# Editing an antibody Fv against a KTSC domain-containing protein

Target sequence, from an Enterobacterales KTSC domain-containing protein: MENYANKSGDSQVVSFQIDANSIKVRFKNNHVYLYDIRHPGPEHLEKMKELARAGWGLNTYIESEVKTDFSSKVF

Starting Fv: VH: QVQLQQPGAELVKPGASVKLSCKASGYNITFYIMNWVKQRPGQGLEWIGNVLSFTGGINYNEKFKNKATLTVDTSSSTAYMQLSSLTSDDSAFYYCVREDRAEFDYWGQGTLVTVSA VL: EIVMTQAAPSVPVTPGESVSISCRSSKSLSEDGVRVDVNWFLQRPGQSPQLLIYRVSERYSGVPDRFSGSGSETAFTLRTSRVEAEDVGVYYCMQIGNNLITFGSGTKLELK

Predicted complex (target, then binder):
């Protein structure tokens, strides 16, 4: 897992792991979710990777655009 | 409007190969999974495999990994499946199917492959 | 490997009747917190399959509200109320896994 920069200072995202077809996201409550090409799909997935690397806007994007459309709850 | 165009029929000889086409229009093929499905006349559906165009990933049903070869040409928006070493067991309808986030939402009309001496 | 079984190969119905079609998986599809993806299709004679239900219970756009899906783990059901003549055909369930997609054997809905 790579640490999320949290440039806003108030994000619920702690860390992430990017792979070719997926991203895992860890939140402050220690839950980890897997997002992939089926949930939420390639367009959302690529945007999430971009925001994760930027350290800005990932949590807001998930809450507004992705919501509960994850592939699995890892933790 | 999303469309998947397949040729209606292919007549081929035993032992030969055939390359089936699936021309996609009305969407960007790069962002969707393309699946291939076999159906013998009057019988059920079998998944052959898929291509994940944006990563180049290819997955096969183990049953078909030595029979089918899946490719995609994003510049022409066309998916292909080559079937090799044809036998009468390969005579069937073959569908291409778009997958949008685990939904097989658009199906081609299917190509009837007939393997006959 | 996951096998999808539709125990009834055919179901005779009278127009207006309500009907349920069952599909069972050989192992739980919800194991290890994985999201369950099951599609249901109708294939009318001479046509390609068409999507009715996705994600177990979500009705695809344009599908009449008399169709519904339900289920969890190993047992999945397609229901249709007030059967109409255009509902005749073969119904297939399908599970979508990470590396394997499996269809049920099909259930033919026939008018008496």
């Amino acid at each position: 897992m790579e640490n999320y920069a949290n440039k806003s200072g108030d994000s619920q995202v702690v860390s992430f792991q990017i792979d070719a077809n997926s991203i895992k996201v860890r939140f402050k409550n220690n839950h980890v979710y897997l997002y992939d090409i089926r949930h939420p799909g390639p367009e959302h997935l690529e945007k999430m990777k971009e925001l994760a690397r930027a350290g800005w806007g990932l949590n807001t994007y998930i809450e507004s655009e992705v919501k509960t459309d994850f592939s699995s709850k890892v933790f | 409007q999303v469309q998947l165009q397949q040729p209606g029929a292919e007549l081929v000889k035993p032992g030969a190969s055939v390359k089936l086409s699936c021309k996609a229009s009305g969407y960007n093929i790069t962002f969707y999974i393309m699946n291939w499905v076999k159906q013998r006349p009057g019988q059920g559906l079998e998944w052959i495999g898929n291509v994940l165009s944006f990563t180049g990933g290819i997955n096969y049903n183990e049953k078909f990994k030595n029979k089918a070869t899946l490719t995609v040409d994003t510049s022409s928006s066309t998916a292909y499946m080559q079937l090799s070493s044809l036998t009468s067991d390969d005579s069937a309808f073959y569908y291409c199917v778009r997958e949008d986030r685990a939904e097989f939402d658009y199906w081609g009309q299917g190509t009837l492959v007939t393997v006959s001496a | 490997e996951i096998v999808m079984t539709q125990a009834a190969p055919s179901v005779p119905v009278t127009p207006g009747e309500s009907v349920s079609i069952s599909c069972r998986s050989s192992k739980s599809l919800s194991e290890d917190g994985v999201r369950v993806d099951v599609n249901w299709f109708l294939q009318r004679p001479g046509q390609s399959p068409q999507l009715l239900i996705y994600r177990v219970s979500e009705r695809y756009s344009g599908v009449p509200d008399r169709f519904s899906g339900s289920g969890s783990e190993t047992a999945f059901t397609l229901r249709t109320s007030r059967v109409e003549a255009e509902d005749v055909g073969v119904y297939y369930c399908m599970q979508i896994g990470n590396n394997l997609i499996t269809f049920g054997s099909g259930t033919k809905l026939e008018l008496k």

The site centres on the target's I37–G41 loop. The heavy chain also reaches N21 and the helix at P42, while the light chain meets T68–K73, where a loop becomes a strand.

Binder residues carry H: (heavy) or L: (light), and target residues have no prefix. Numbering is sequential along each chain, not by an antibody scheme. Each step edits the parent sequence, the best design so far. All structures and binding changes here are computed predictions, not observations.

## The central loop and its flanks

Step 1. In CDR-H2, H:L52 rests against I37. True or false: the H:L52→F variant binds less tightly than the parent sequence.

Prediction: True, it binds less tightly, and the edit is dropped. The model finds no reliable pose, so contacts cannot explain the loss.

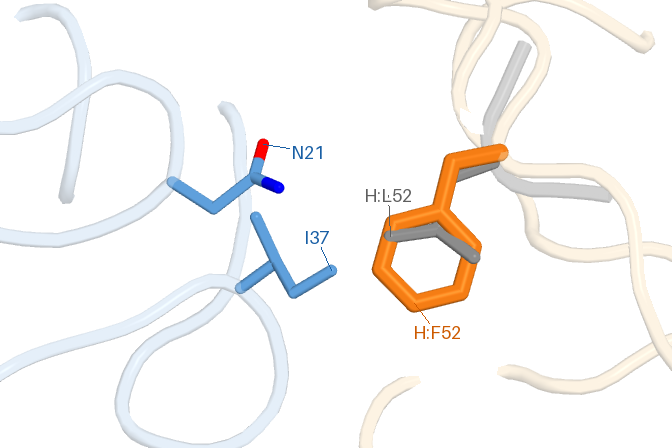
H:L52→F near N21 and I37, with the old side chain gray, the new one orange and target residues blue. Here and below, any dashes link polar atoms that lie close in one sampled model; the text follows the consensus of the predictions, so the two can differ.

Step 2. In CDR-L3, L:I96 lies against R38. Does L:I96→L disrupt association with the target?

Prediction: No, association is essentially unaffected, and the parent sequence stays. Leucine also meets R38, probably because the two isomers offer similar nonpolar surfaces.

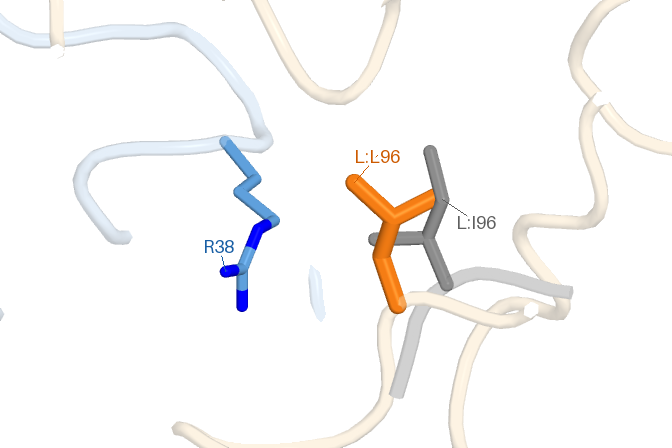
L:I96→L beside target R38.

Step 3. In CDR-H1, H:F31 contacts E43. Is the H:F31→N variant a better, worse or equivalent binder?

Prediction: Equivalent, so the edit is not kept. Asparagine only grazes P42, suggesting that the ring's contact with E43 contributes little.

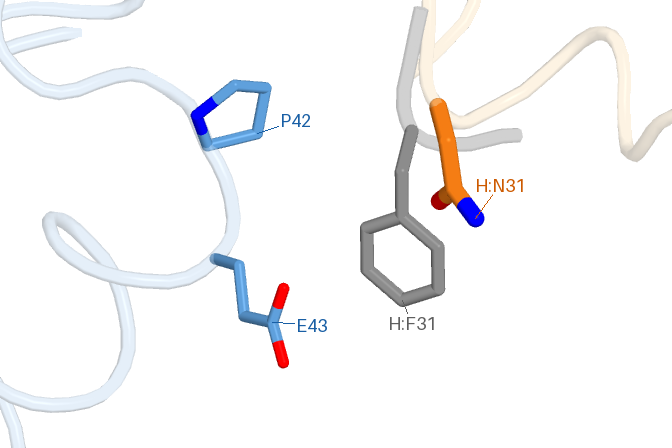
H:F31→N with target P42 and E43.

Step 4. In CDR-L1, L:R35 leans on H39, hydrogen-bonds to the backbone of T68 and F70, and pairs its own backbone with that of S71. Does L:R35→L reduce binding?

Prediction: Yes, it reduces binding, and arginine stays. No dependable pose emerges, but a plausible cause is that leucine's side chain cannot hydrogen-bond to the target backbone.

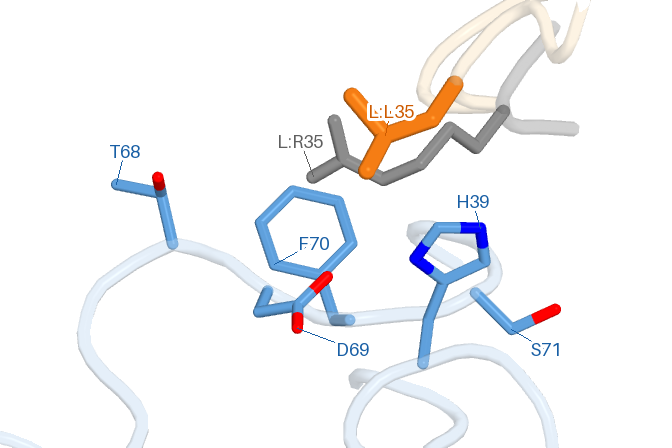
L:R35→L with target H39 and T68–S71.

## The heavy-chain loops around I37 and R38

Step 5. H:F54 in CDR-H2 covers I37 and P42, and H:A102 in CDR-H3 sits against R38. Is the effect of H:F54→L plus H:A102→W on affinity enhancing, neutral or detrimental?

Prediction: Strongly detrimental, and both edits are dropped. The variant cannot be placed reliably, and this pair alone does not show which edit is responsible.

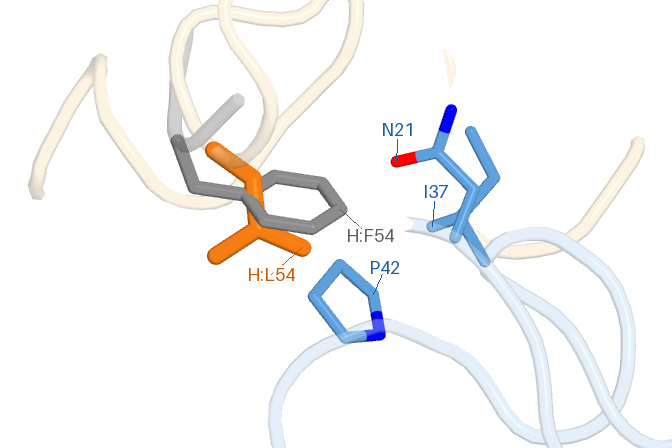
H:F54→L near target N21, I37 and P42, with the variant overlaid on the parent's pose.

Step 6. Now H:A102→W alone replaces the alanine against R38. True or false: this variant binds less tightly than the parent sequence.

Prediction: True, far less tightly, so alanine stays. The pose is again uncertain, but an indole probably cannot fit where a methyl group meets R38. This edit could account for step 5, leaving the effect of H:F54→L unknown.

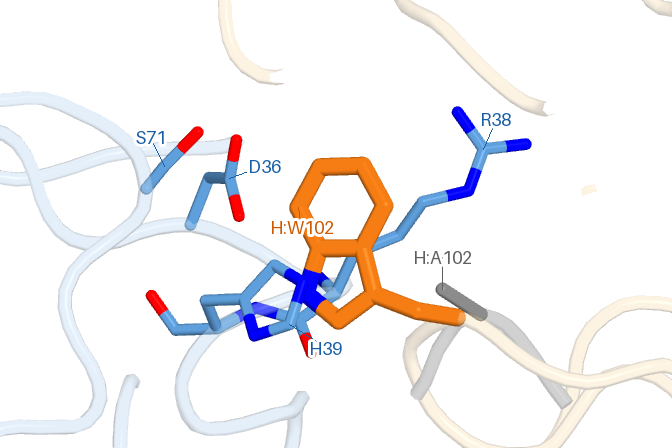
H:A102→W near target D36, R38, H39 and S71, overlaid on the parent's pose.

Step 7. In CDR-H3, H:E99 forms a salt bridge with R38. Does H:E99→W disrupt association?

Prediction: Yes, association is disrupted, and glutamate is retained. There is no trustworthy pose to inspect, though replacing the charge partner of R38 with a bulky neutral ring is a likely cause.

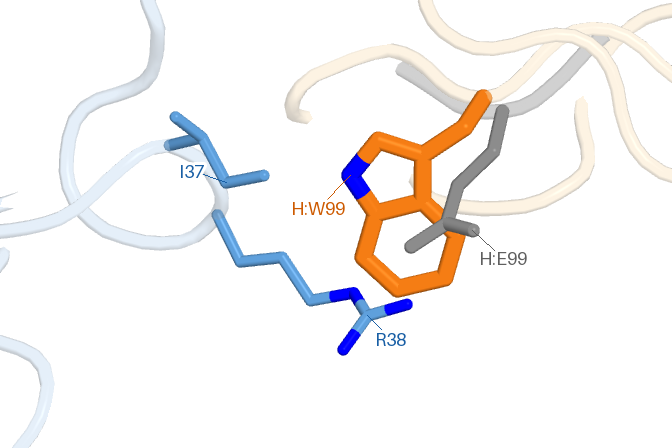
H:E99→W near target I37 and R38, overlaid on the parent's pose.

## The I37 patch and the S71–K73 strand

Step 8. H:L52 touches I37, while L:G33 in CDR-L1 shares a backbone-to-backbone hydrogen bond with K73. Does H:L52→N with L:G33→L give a better, worse or equivalent binder?

Prediction: A worse binder, with no settled pose, and neither edit is kept. Asparagine may suit nonpolar I37 poorly, or the light-chain loop may need glycine's flexibility; the two effects cannot be separated.

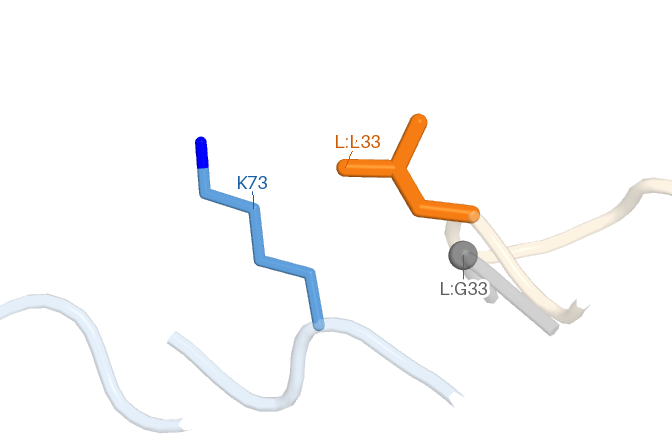
L:G33→L beside target K73.

Step 9. H:T55 in CDR-H2 hydrogen-bonds to N21, and L:R35 engages H39 and the backbone of T68, F70 and S71. Does H:T55→I with L:R35→K reduce binding?

Prediction: No, binding holds about level, and the parent sequence stays. Isoleucine touches N21 without a hydrogen bond. Lysine keeps the bonds to T68 and S71 and lies against H39, F70 and S71, apparently covering much of arginine's role.

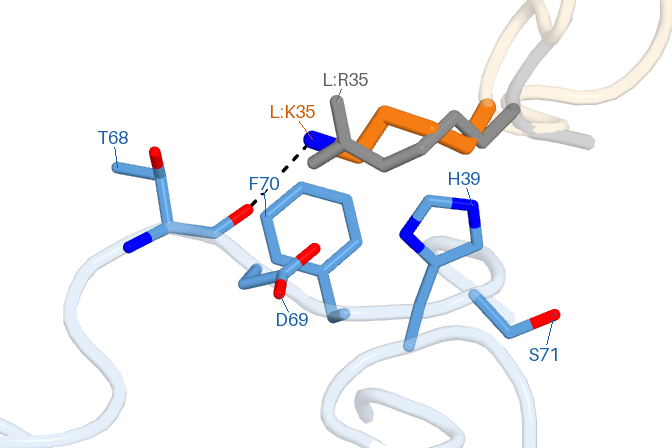
L:R35→K with target H39 and T68–S71.

Step 10. H:L52→Y replaces the leucine against I37. Is its effect on affinity enhancing, neutral or detrimental?

Prediction: Neutral, so leucine stays. Tyrosine reaches both N21 and I37. Elsewhere, H:T55 gains a contact with A20 and H:F31 loses E43, changes that may roughly cancel.

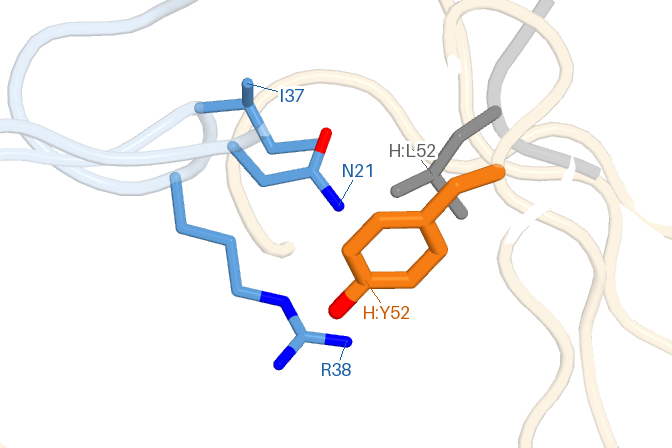
H:L52→Y with target N21, I37 and R38.

Step 11. H:I33 in CDR-H1 contacts I37, and L:R35 meets H39 and the backbone of T68, F70 and S71. True or false: the variant with H:I33→L and L:R35→T binds less tightly than the parent sequence.

Prediction: False; it binds more tightly and becomes the parent sequence. H:L33 only brushes R38. L:T35 keeps the H39 contact and the backbone pairing with S71, and hydrogen-bonds to the backbone of F70 and S71. A short hydroxyl-bearing side chain may suit this strand, but neither edit can be credited alone.

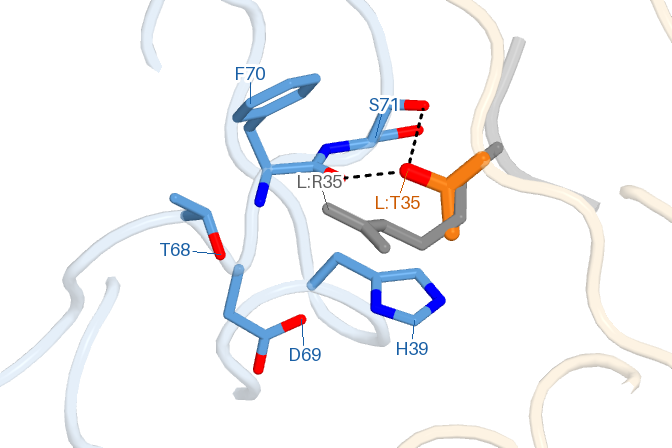
L:R35→T with target H39 and T68–S71.

Step 12. In this parent sequence, H:L52 touches both I37 and P42. Does H:L52→F disrupt association?

Prediction: No, association is greatly promoted, and the edit is carried forward. Phenylalanine meets the same two residues, perhaps covering their nonpolar surface more fully. H:T55 gains packing against N21, while H:F31 loses E43. The same edit lowers predicted binding in step 1, so its value depends on one or both edits from step 11, which may change how the ring is seated.

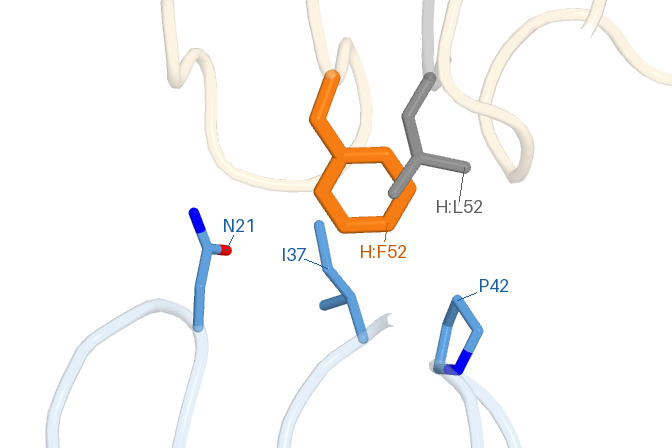
H:L52→F with target N21, I37 and P42.

## Around R38, H39 and N21

Step 13. H:A102 adjoins R38, while L:D37 in CDR-L1 touches and hydrogen-bonds to H39. Does H:A102→Q with L:D37→M make a better, worse or equivalent binder?

Prediction: A much worse binder, and both edits are discarded. The pose is unresolved. Glutamine may crowd R38, and methionine is a poor substitute for aspartate's hydrogen bonding, so either could contribute.

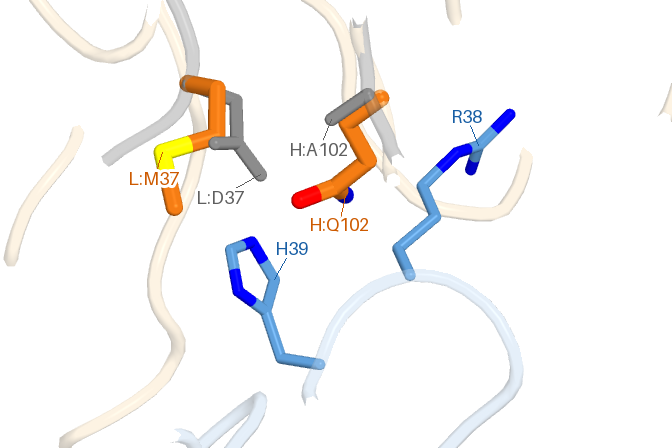
H:A102→Q and L:D37→M near target R38 and H39, overlaid on the parent's pose.

Step 14. H:A102 and L:I96 both lie against R38. Does H:A102→N with L:I96→T reduce binding?

Prediction: Yes, sharply, and the parent sequence stays. No reliable pose is found. Both edits put polar groups where nonpolar ones meet R38. The result again fits a shortage of room at H:A102, although threonine may share the blame.

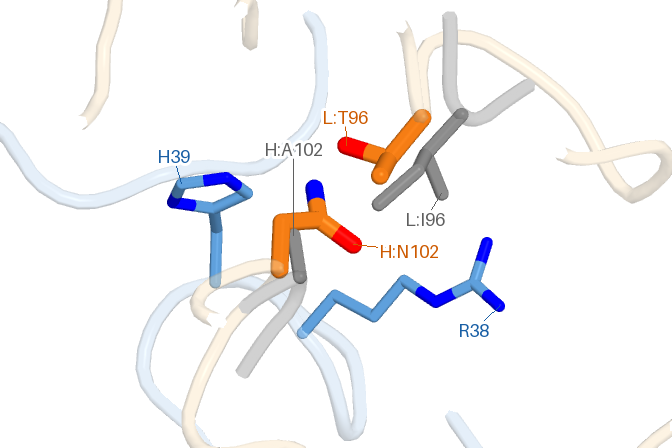
H:A102→N and L:I96→T with target R38 and H39.

Step 15. In CDR-L3, L:I101 makes only glancing contact with R38. Is L:I101→A enhancing, neutral or detrimental for affinity?

Prediction: Strongly detrimental, so isoleucine stays. Alanine has no persistent target contact, and the backbone of L:G97 loses its hydrogen bond to R38. Isoleucine probably supports the loop shape that presents this bond.

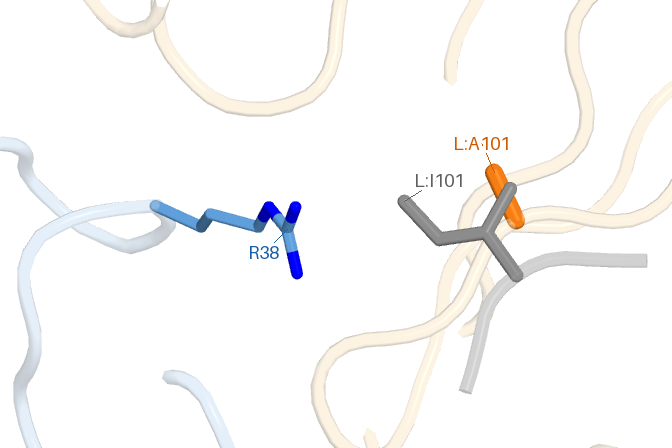
L:I101→A near target R38.

Step 16. In CDR-H2, H:G57 has no lasting contact with the target. True or false: the H:G57→S variant binds less tightly than the parent sequence.

Prediction: False; it binds more tightly, and the edit joins the parent sequence. Serine forms a hydrogen bond with N21. The gain likely comes from giving that residue another polar partner with little added bulk.

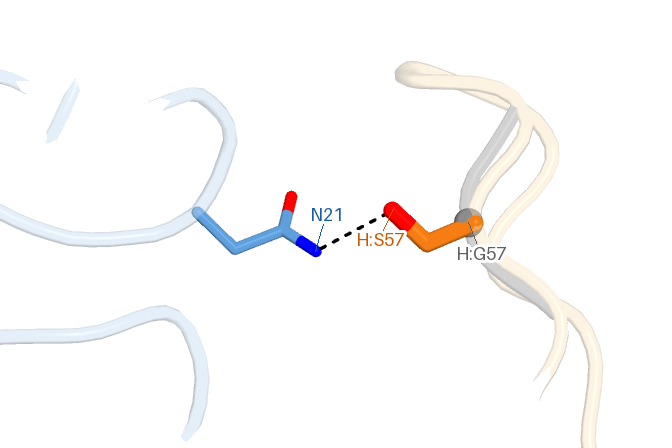
H:G57→S beside target N21.

Step 17. H:L33 now rests on I37, and H:R101 in CDR-H3 lies along R38 and G41. Does H:L33→T with H:R101→L disrupt association?

Prediction: Yes, severely, and neither edit is kept. With no credible pose, the cause is uncertain. Threonine may cover I37 less well, or leucine may lack the reach and charge of arginine.

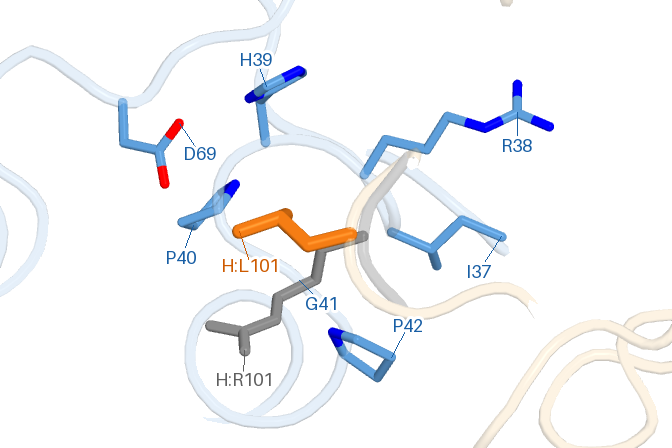
H:R101→L near target I37–P42 and D69, overlaid on the parent's pose.

## The whole interface

The best design comes from step 16 and carries H:I33→L, H:L52→F, H:G57→S and L:R35→T. It is predicted to bind far better than the starting Fv, with a confidently modelled interface.

Its sequence: VH: QVQLQQPGAELVKPGASVKLSCKASGYNITFYLMNWVKQRPGQGLEWIGNVFSFTGSINYNEKFKNKATLTVDTSSSTAYMQLSSLTSDDSAFYYCVREDRAEFDYWGQGTLVTVSA VL: EIVMTQAAPSVPVTPGESVSISCRSSKSLSEDGVTVDVNWFLQRPGQSPQLLIYRVSERYSGVPDRFSGSGSETAFTLRTSRVEAEDVGVYYCMQIGNNLITFGSGTKLELK

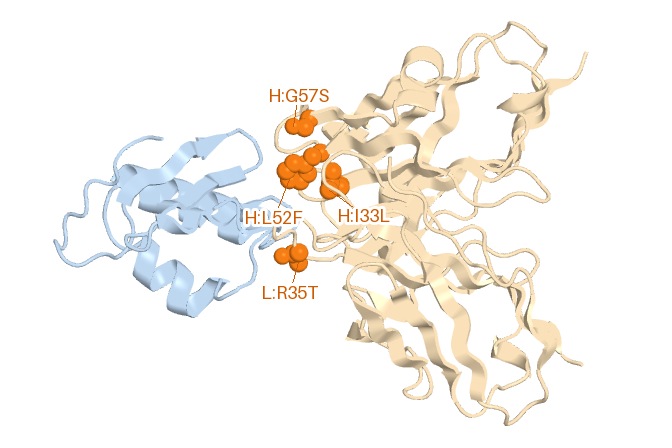
The final complex, with the target pale blue, the binder pale orange and side chains that differ from the start as orange spheres.

The predictions favor a closely fitted pocket for R38: an acidic partner at H:E99, a small side chain at H:A102, isoleucine or leucine at L:96, and a backbone hydrogen bond from L:G97, apparently supported by L:I101. H:R101 also lines this region, though it is never edited alone.

At I37 and P42, they favor nonpolar cover from H:F52, a benefit seen only alongside H:L33 and L:T35. Near N21, they favor a small hydrogen-bonding residue, H:S57. Along F70 and S71, they favor a side chain at L:35 that can bond to the target backbone. The modelled interface also retains L:G33 against K73, L:D37 and L:R55 at H39, and the salt bridge from L:R55 to D69.

The predictions argue against enlarging H:A102, replacing H:E99 with a bulky neutral residue, making L:35 purely nonpolar, or trimming L:I101 simply because it makes so little contact with the target.